Interviewer: The target is the cyclophilin TM1367-like domain-containing protein from a Thermoprotei archaeon, possibly just one domain of it: MLLSEKLKVIEVYKGAPEAIRKIIFSNPKYRVEIEIPEEIFDRIGGEEKIAPGHELLFQISSEKIDPKDWDLYAWGLPYIIKEKEEGKKILISMGGLQCIITSSEKIDLKLMEKIYLMIKVL

The starting binder is a nanobody: QVQLVESGGGLVRPGGSLRLSCAASGSNSGISFMGWYRQAPGKQRELVARISYGGRTKYADSVKGRFTISRDNAKNAVYLQMNSLKPEDTAVYYCNAISLGDIFQQYWGQGTQVTVSS

Where does it sit?

Designer: On strands and loops around target residues Pro28 to Arg31, Lys82 to Lys89 and Thr102 to Glu105. The binder's CDR1 loop meets target Pro28, CDR2 offers positive charges to target Glu85 and Glu105, and CDR3 supplies hydrophobic packing. Every structure and every change in binding described here is a prediction, with no measurement behind it.

Interviewer: Each step edits the working design, the best binder so far. What does Ser32→Leu do in CDR1?

Designer: The serine hydrogen-bonds to the backbone of target Pro28. With leucine, the variant scores far below the start and is dropped. It has no reliable placement, probably because leucine adds bulk and cannot make that bond.

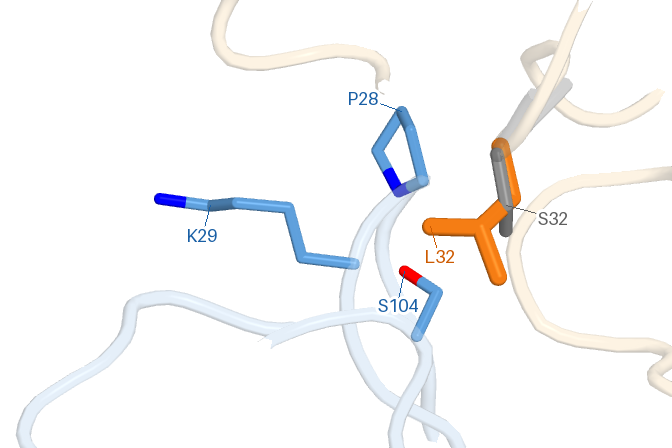
Ser32→Leu, overlaid on the earlier pose near target Pro28, Lys29 and Ser104, with the old side chain gray, the new one orange and target residues blue. In every panel, a dashed line is a polar contact in that particular model; some don't hold up in repeat predictions, and the text doesn't count them.

Interviewer: And Gly54→Ser in CDR2?

Designer: The glycine only grazes target Glu105. Predicted affinity increases, and the edit is kept. Serine hydrogen-bonds to that glutamate, so the likely benefit is another donor for a carboxylate already within reach.

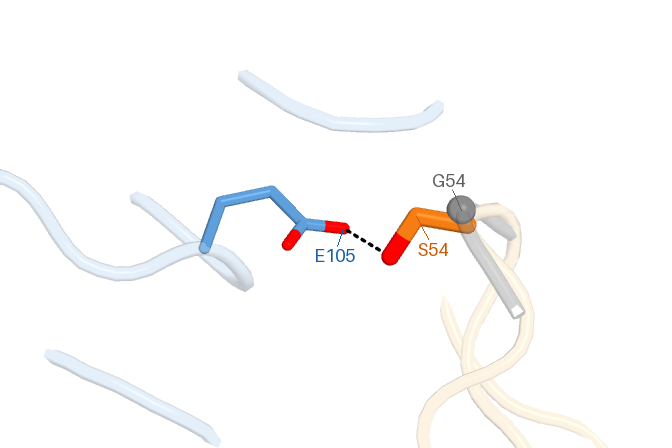
Gly54→Ser beside target Glu105.

Interviewer: What about Ile103→Tyr in CDR3?

Designer: The isoleucine has no lasting target contact. Tyrosine ranks far better and joins the working design. It hydrogen-bonds to the backbone of target Lys82 and Glu83 and lies against Lys82, Lys84 and Lys89, while binder Leu100 gains contact with target Thr102. Lysine's long hydrocarbon stem suits an aromatic ring. The gains apparently outweigh binder Asp102 losing its salt bridge to target Arg31 and its backbone hydrogen bond to target Lys89.

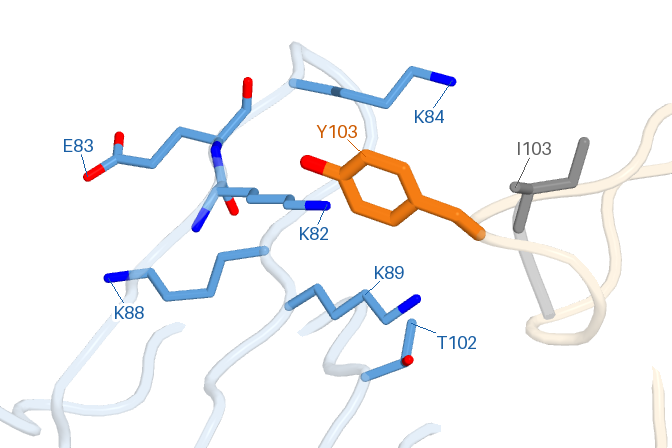
Ile103→Tyr among target Lys82, Glu83, Lys84, Lys88 and Lys89.

Interviewer: The next step combines Ser29→Ala, Gly101→Glu and Tyr103→Phe. What happens?

Designer: Beforehand, the serine rests on target Ile10, the glycine brushes target Arg31, and the tyrosine has the contacts just described. The combination is superior by the score, so all three carry forward. Alanine still meets Ile10, and glutamate only skims Arg31. Phenylalanine packs against target Lys82, Glu83, Lys84, Lys88 and Lys89, with a backbone hydrogen bond to Lys84. The tyrosine hydroxyl seems dispensable, though no single edit can take the credit.

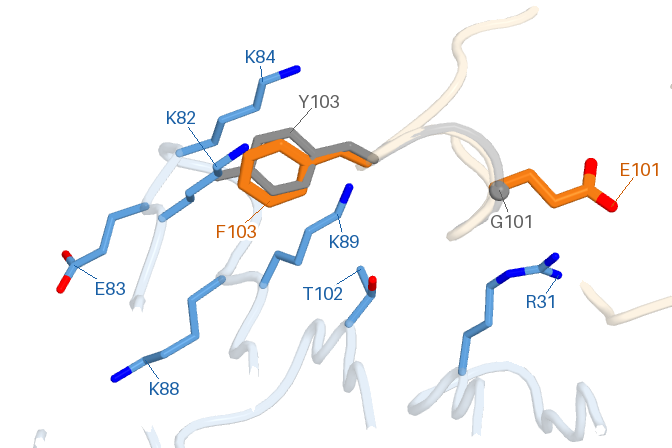
Tyr103→Phe and Gly101→Glu with target Arg31, Lys82, Lys84 and Lys89.

Interviewer: How does Ser32→Trp fare?

Designer: It replaces the serine bonded to the backbone of target Pro28. The predicted effect is strongly negative, and serine stays. No dependable pose emerges, which suggests the large indole has no room against this loop.

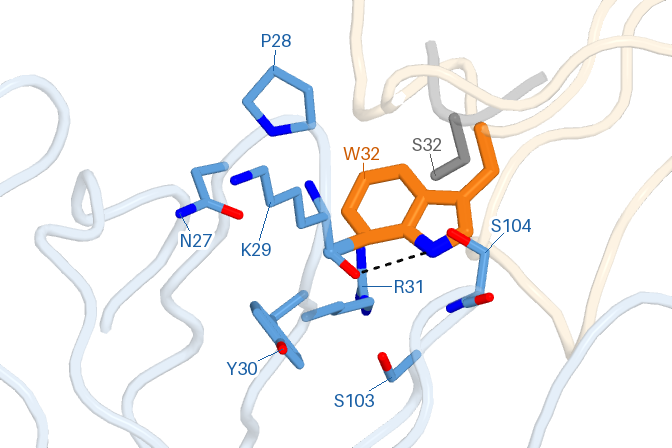
Ser32→Trp with target Asn27 through Arg31, Ser103 and Ser104.

Interviewer: And Glu101→Asp in CDR3?

Designer: The glutamate makes only glancing contact with target Arg31. The two versions score about level, so glutamate remains. Aspartate does form a salt bridge with Arg31, but the cost of drawing both charges away from water may cancel the benefit.

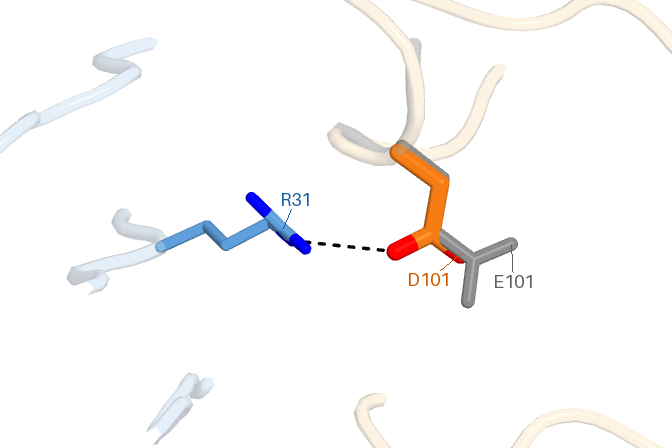
Glu101→Asp beside target Arg31.

Interviewer: What of Ile98→Gly, near the base of CDR3?

Designer: The isoleucine just reaches target Glu86. Glycine ranks worse and is set aside. It has no steady target contact, and binder Arg50 and Arg56 lose salt bridges to target Glu86 and Glu105, respectively. Binder Ala29 also leaves target Ile10, although CDR2 gains other contacts with target Glu105 and Lys106. Such scattered changes suggest that isoleucine supports the shape of the loops.

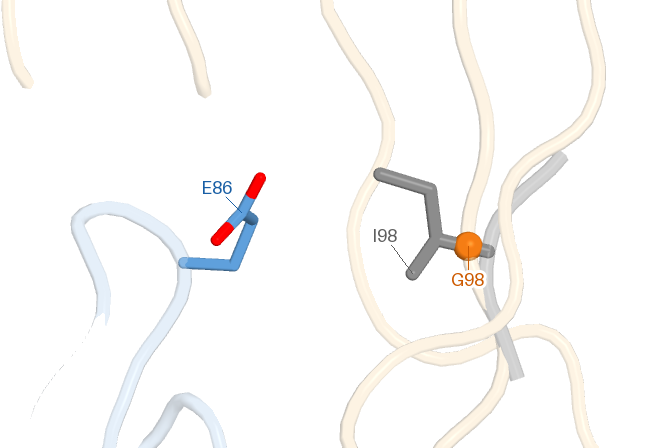
Ile98→Gly near target Glu86.

Interviewer: Suppose Gly30→Glu, Phe33→Tyr and Ser52→Pro come together.

Designer: In CDR1, the glycine grazes target Pro28 and the phenylalanine rests on target Glu86 and Ser104. The CDR2 serine now only brushes target Glu105. This variant scores far below the working design and finds no convincing pose. Proline could distort CDR2, or either larger side chain could crowd the site, but their effects cannot be separated.

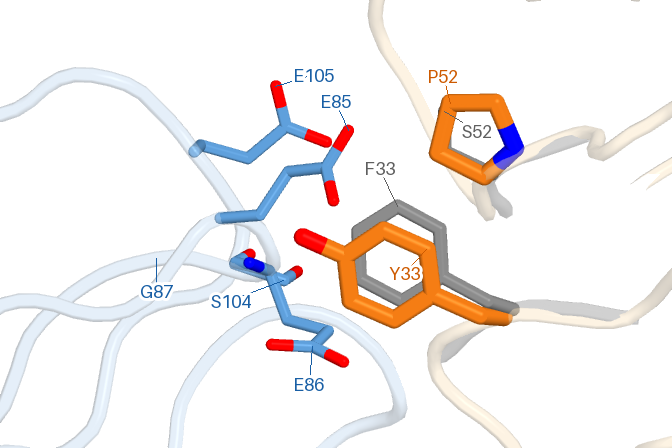
Phe33→Tyr and Ser52→Pro, overlaid on the earlier pose near target Glu85, Glu86, Ser104 and Glu105.

Interviewer: What does Ile98→Leu do?

Designer: It swaps the isoleucine at the edge of target Glu86 for its isomer. Predicted affinity decreases sharply, so isoleucine stays. Leucine makes no lasting target contact, the binder shifts, and binder Ser32 loses its bond to target Pro28. As the size is unchanged, shape is the likely cause: isoleucine branches at the beta carbon, next to the backbone, and leucine one carbon farther out.

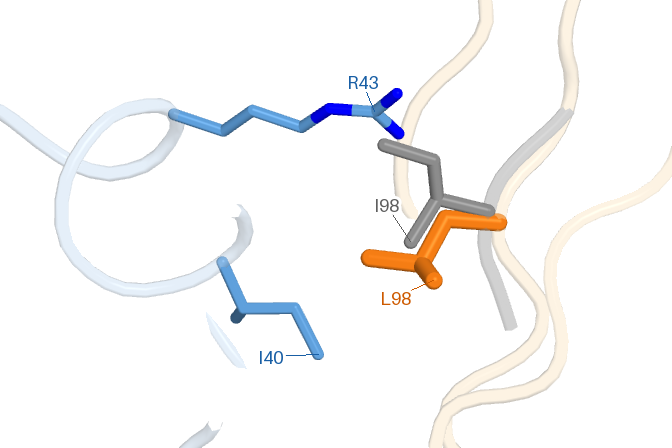
Ile98→Leu with target Ile40 and Arg43, the old binder overlaid on the new pose.

Interviewer: And Asn28→Asp, Gly30→Lys and Ser54→Thr in one step?

Designer: The asparagine lightly touches target Lys8 and Ile10, the glycine skims target Pro28, and the serine hydrogen-bonds to target Glu105. The trio is far inferior by the score and is discarded. In a shifted pose, aspartate has no steady partner, lysine grazes target Pro67, and threonine brushes target Lys68 through Asp71. Packing against target Ile10 and Lys29 is lost too. The new charges or the added methyl might be responsible.

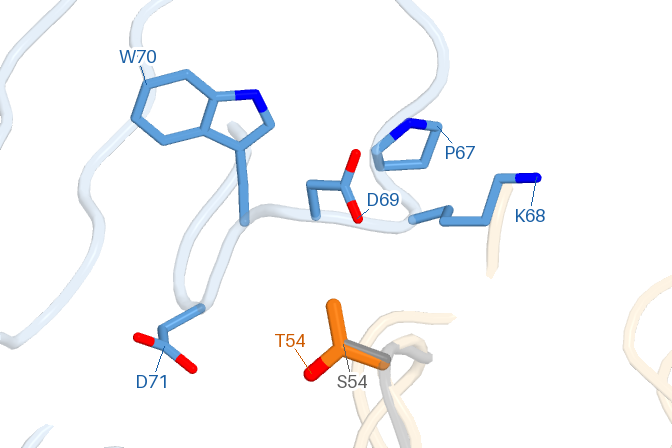
Ser54→Thr with target Pro67 through Asp71, the old binder overlaid on the new pose.

Interviewer: How about Tyr53→Phe in CDR2?

Designer: The tyrosine lies against target Pro28 and Lys29. Predicted affinity is essentially unchanged, and tyrosine is retained. Phenylalanine covers the same residues, implying that the ring matters more than its hydroxyl.

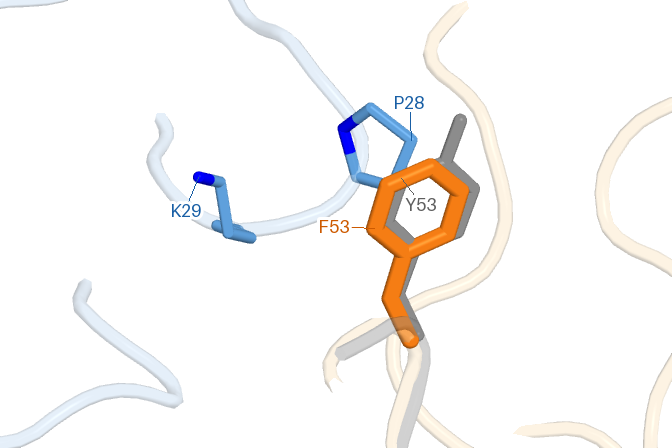
Tyr53→Phe beside target Pro28 and Lys29.

Interviewer: What follows from Lys58→His, Ile98→Lys and Phe104→Asn?

Designer: The CDR2 lysine forms a salt bridge with target Glu85, and the isoleucine grazes target Glu86. The CDR3 phenylalanine nestles against target Glu86, Gly87, Thr102 and Ser104. The variant ranks far worse and cannot be placed with confidence. It gives up a dependable charge at one position and hydrophobic side chains at two others, any of which could matter.

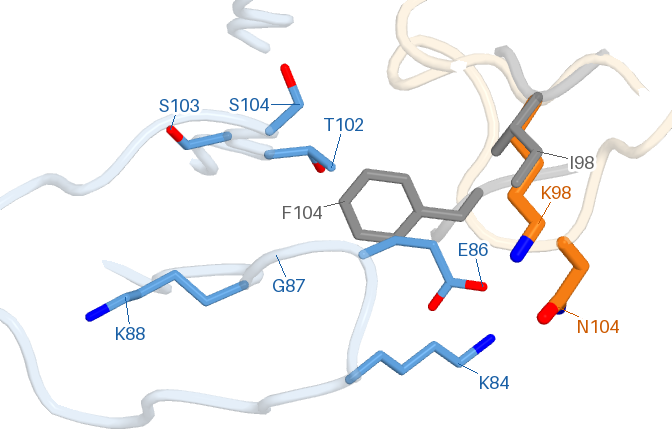
Phe104→Asn and Ile98→Lys, overlaid on the earlier pose near target Glu86, Gly87, Thr102 and Ser104.

Interviewer: And Asn28→Gly with Ile31→Val and Arg50→Tyr?

Designer: The asparagine skims target Lys8 and Ile10, the isoleucine brushes target Pro28, and the arginine forms salt bridges with target Glu85 and Glu86. The predicted effect is large and negative, so none is kept. The binder docks differently, with valine on target Pro67 and Tyr73, tyrosine on target Arg43, and glycine without a steady contact. Losing the arginine's charge pairing is a plausible cause, though this step does not isolate it.

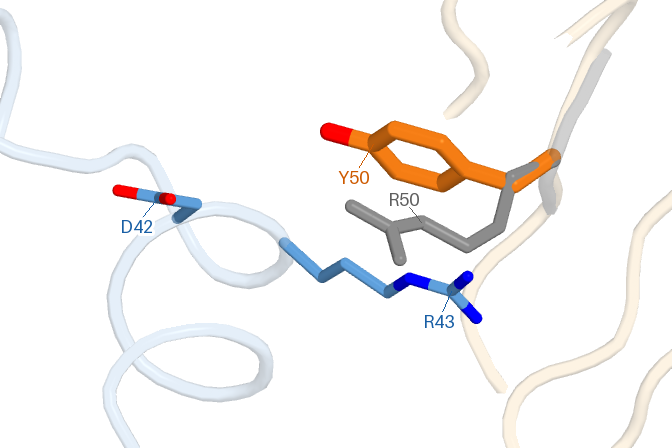
Arg50→Tyr with target Asp42 and Arg43, the old binder overlaid on the new pose.

Interviewer: What about Ser52→Glu alone?

Designer: The serine sits at the fringe of target Glu105. Glutamate scores below it and is not adopted. The edit puts two negative charges close together, and binder Ser54 and Arg56 lose their hydrogen bonds to target Glu105 and the target Ser104 backbone, respectively. Repulsion probably unsettles this part of CDR2.

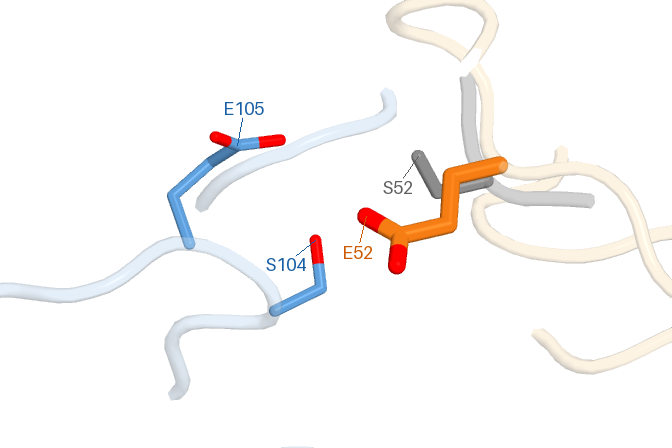
Ser52→Glu near target Ser104 and Glu105.

Interviewer: How does Ser32→Leu behave in the present working design?

Designer: The serine still bonds to the backbone of target Pro28. Leucine again ranks far worse, with no trustworthy pose. The gains in other loops apparently cannot compensate for a poor fit here.

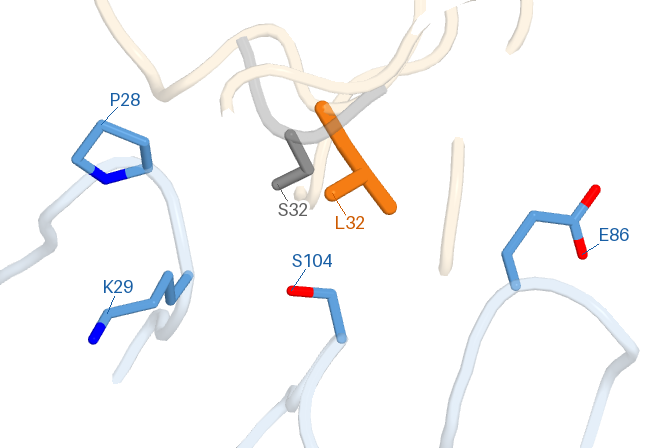
Ser32→Leu with target Pro28, Lys29, Glu86 and Ser104.

Interviewer: Take Ser32→Asp, Leu100→Asn and Phe104→Tyr together.

Designer: The serine holds target Pro28, and the CDR3 leucine lies across target Lys29, Tyr30, Arg31 and Thr102. The phenylalanine meets target Glu86, Gly87, Thr102 and Ser104. Predicted affinity decreases greatly, and no reliable placement emerges. Charged aspartate cannot donate serine's hydrogen bond, and the other edits add polarity at packing positions, so each may contribute.

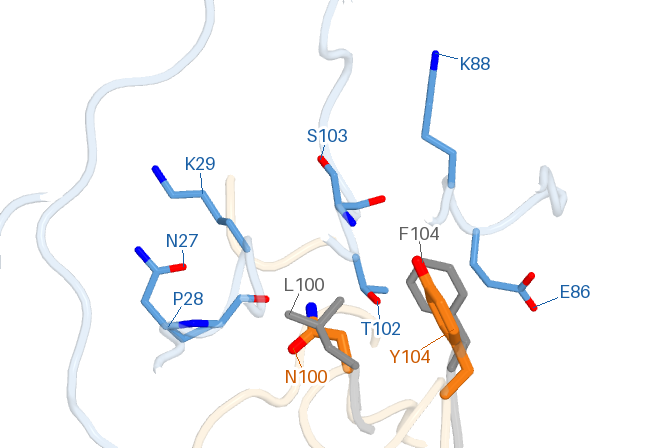
Leu100→Asn and Phe104→Tyr, overlaid on the earlier pose near target Pro28, Lys29, Glu86 and Thr102.

Interviewer: And Ile98→Val?

Designer: The isoleucine has its slight contact with target Glu86. Valine ranks about the same, leaving the working design unchanged. It grazes Glu86 too, and shares the beta branch that glycine and leucine lack. That supports the idea that this position shapes the loop.

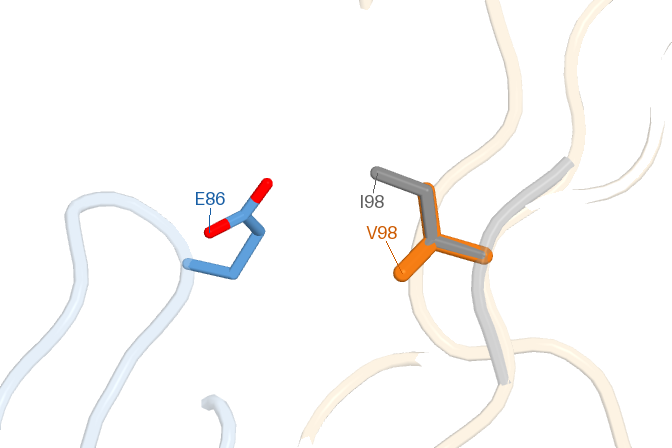
Ile98→Val near target Glu86.

Interviewer: What does Ser32→Asn give?

Designer: The starting contact is again serine's bond to the backbone of target Pro28. Asparagine is far inferior by the score, so serine stays. Yet it keeps that bond and adds another to target Ser104, while binder Ala29 loses target Ile10. Those contacts do not explain so large a drop, though a tight size limit would fit every replacement tried here.

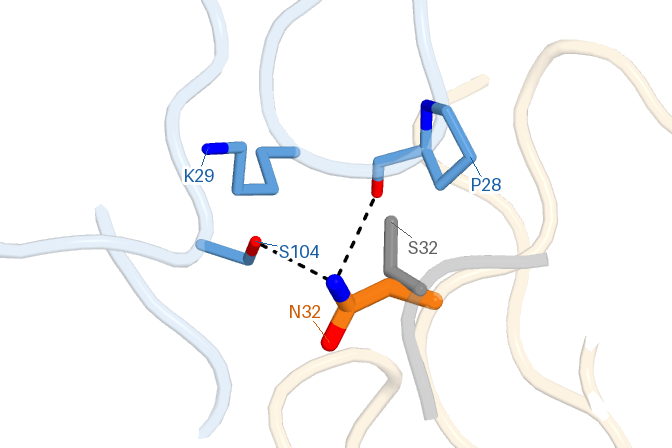
Ser32→Asn with target Pro28, Lys29 and Ser104.

Interviewer: How about Leu100→Phe?

Designer: The leucine packs against target Lys29, Tyr30, Arg31 and Thr102. Phenylalanine scores far below it and is dropped. The ring keeps those partners and adds target Pro28, Ser103 and Ser104, and binder Phe103 reaches target Thr102. However, binder Ala29 leaves target Ile10, and binder Ser32 loses its bond to target Pro28. The extra bulk seems to displace CDR1.

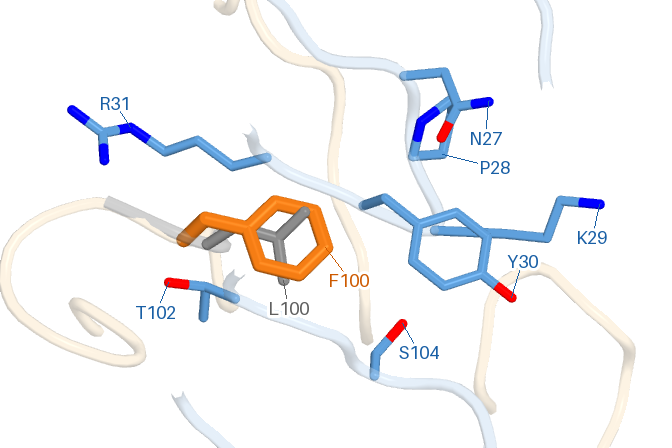
Leu100→Phe with target Asn27 through Arg31, Thr102 and Ser104.

Interviewer: Which design comes out best overall?

Designer: The one carrying Ser29→Ala, Gly54→Ser, Gly101→Glu and Ile103→Phe, the last by way of tyrosine. It ranks far better than the start, and its interface is predicted with confidence. Its sequence is: QVQLVESGGGLVRPGGSLRLSCAASGSNAGISFMGWYRQAPGKQRELVARISYSGRTKYADSVKGRFTISRDNAKNAVYLQMNSLKPEDTAVYYCNAISLEDFFQQYWGQGTQVTVSS

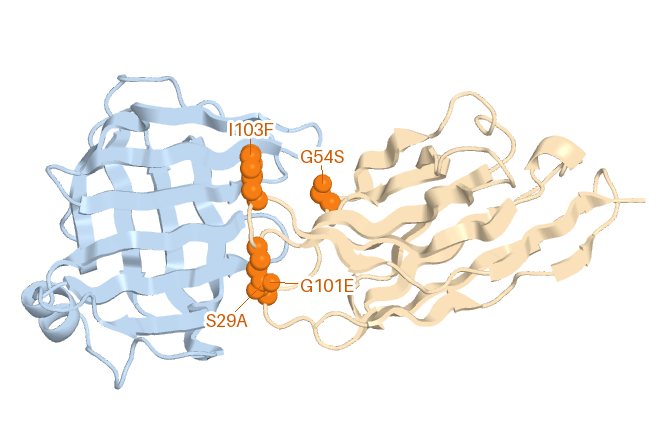
The whole final complex, with the target pale blue, the binder pale orange and the side chains that differ from the start as orange spheres.

Interviewer: So what does this target want from a binder?

Designer: In CDR3, the predictions favor an aromatic ring at binder position 103, against the target's lysine-rich stretch from Lys82 to Lys89. They favor leucine over phenylalanine at binder position 100, and a beta-branched isoleucine or valine at 98. Binder Phe104 and, in CDR1, Phe33 pack around target Glu86 and Ser104, though neither is edited alone.

In CDR2, they favor donors and positive charges facing the target's glutamates. Binder Ser54 and Arg56 meet target Glu105, and binder Arg50 and Lys58 meet target Glu85, with Arg50 also reaching Glu86. Either tyrosine or phenylalanine serves at binder position 53. In CDR1, they strongly favor the small Ser32, bonded to the backbone of target Pro28.

They disfavor larger side chains at binder position 32, a negative charge at 52, and glycine or leucine at 98. They also give no automatic reward for added contacts, especially when those come at the cost of CDR1's hold on the target.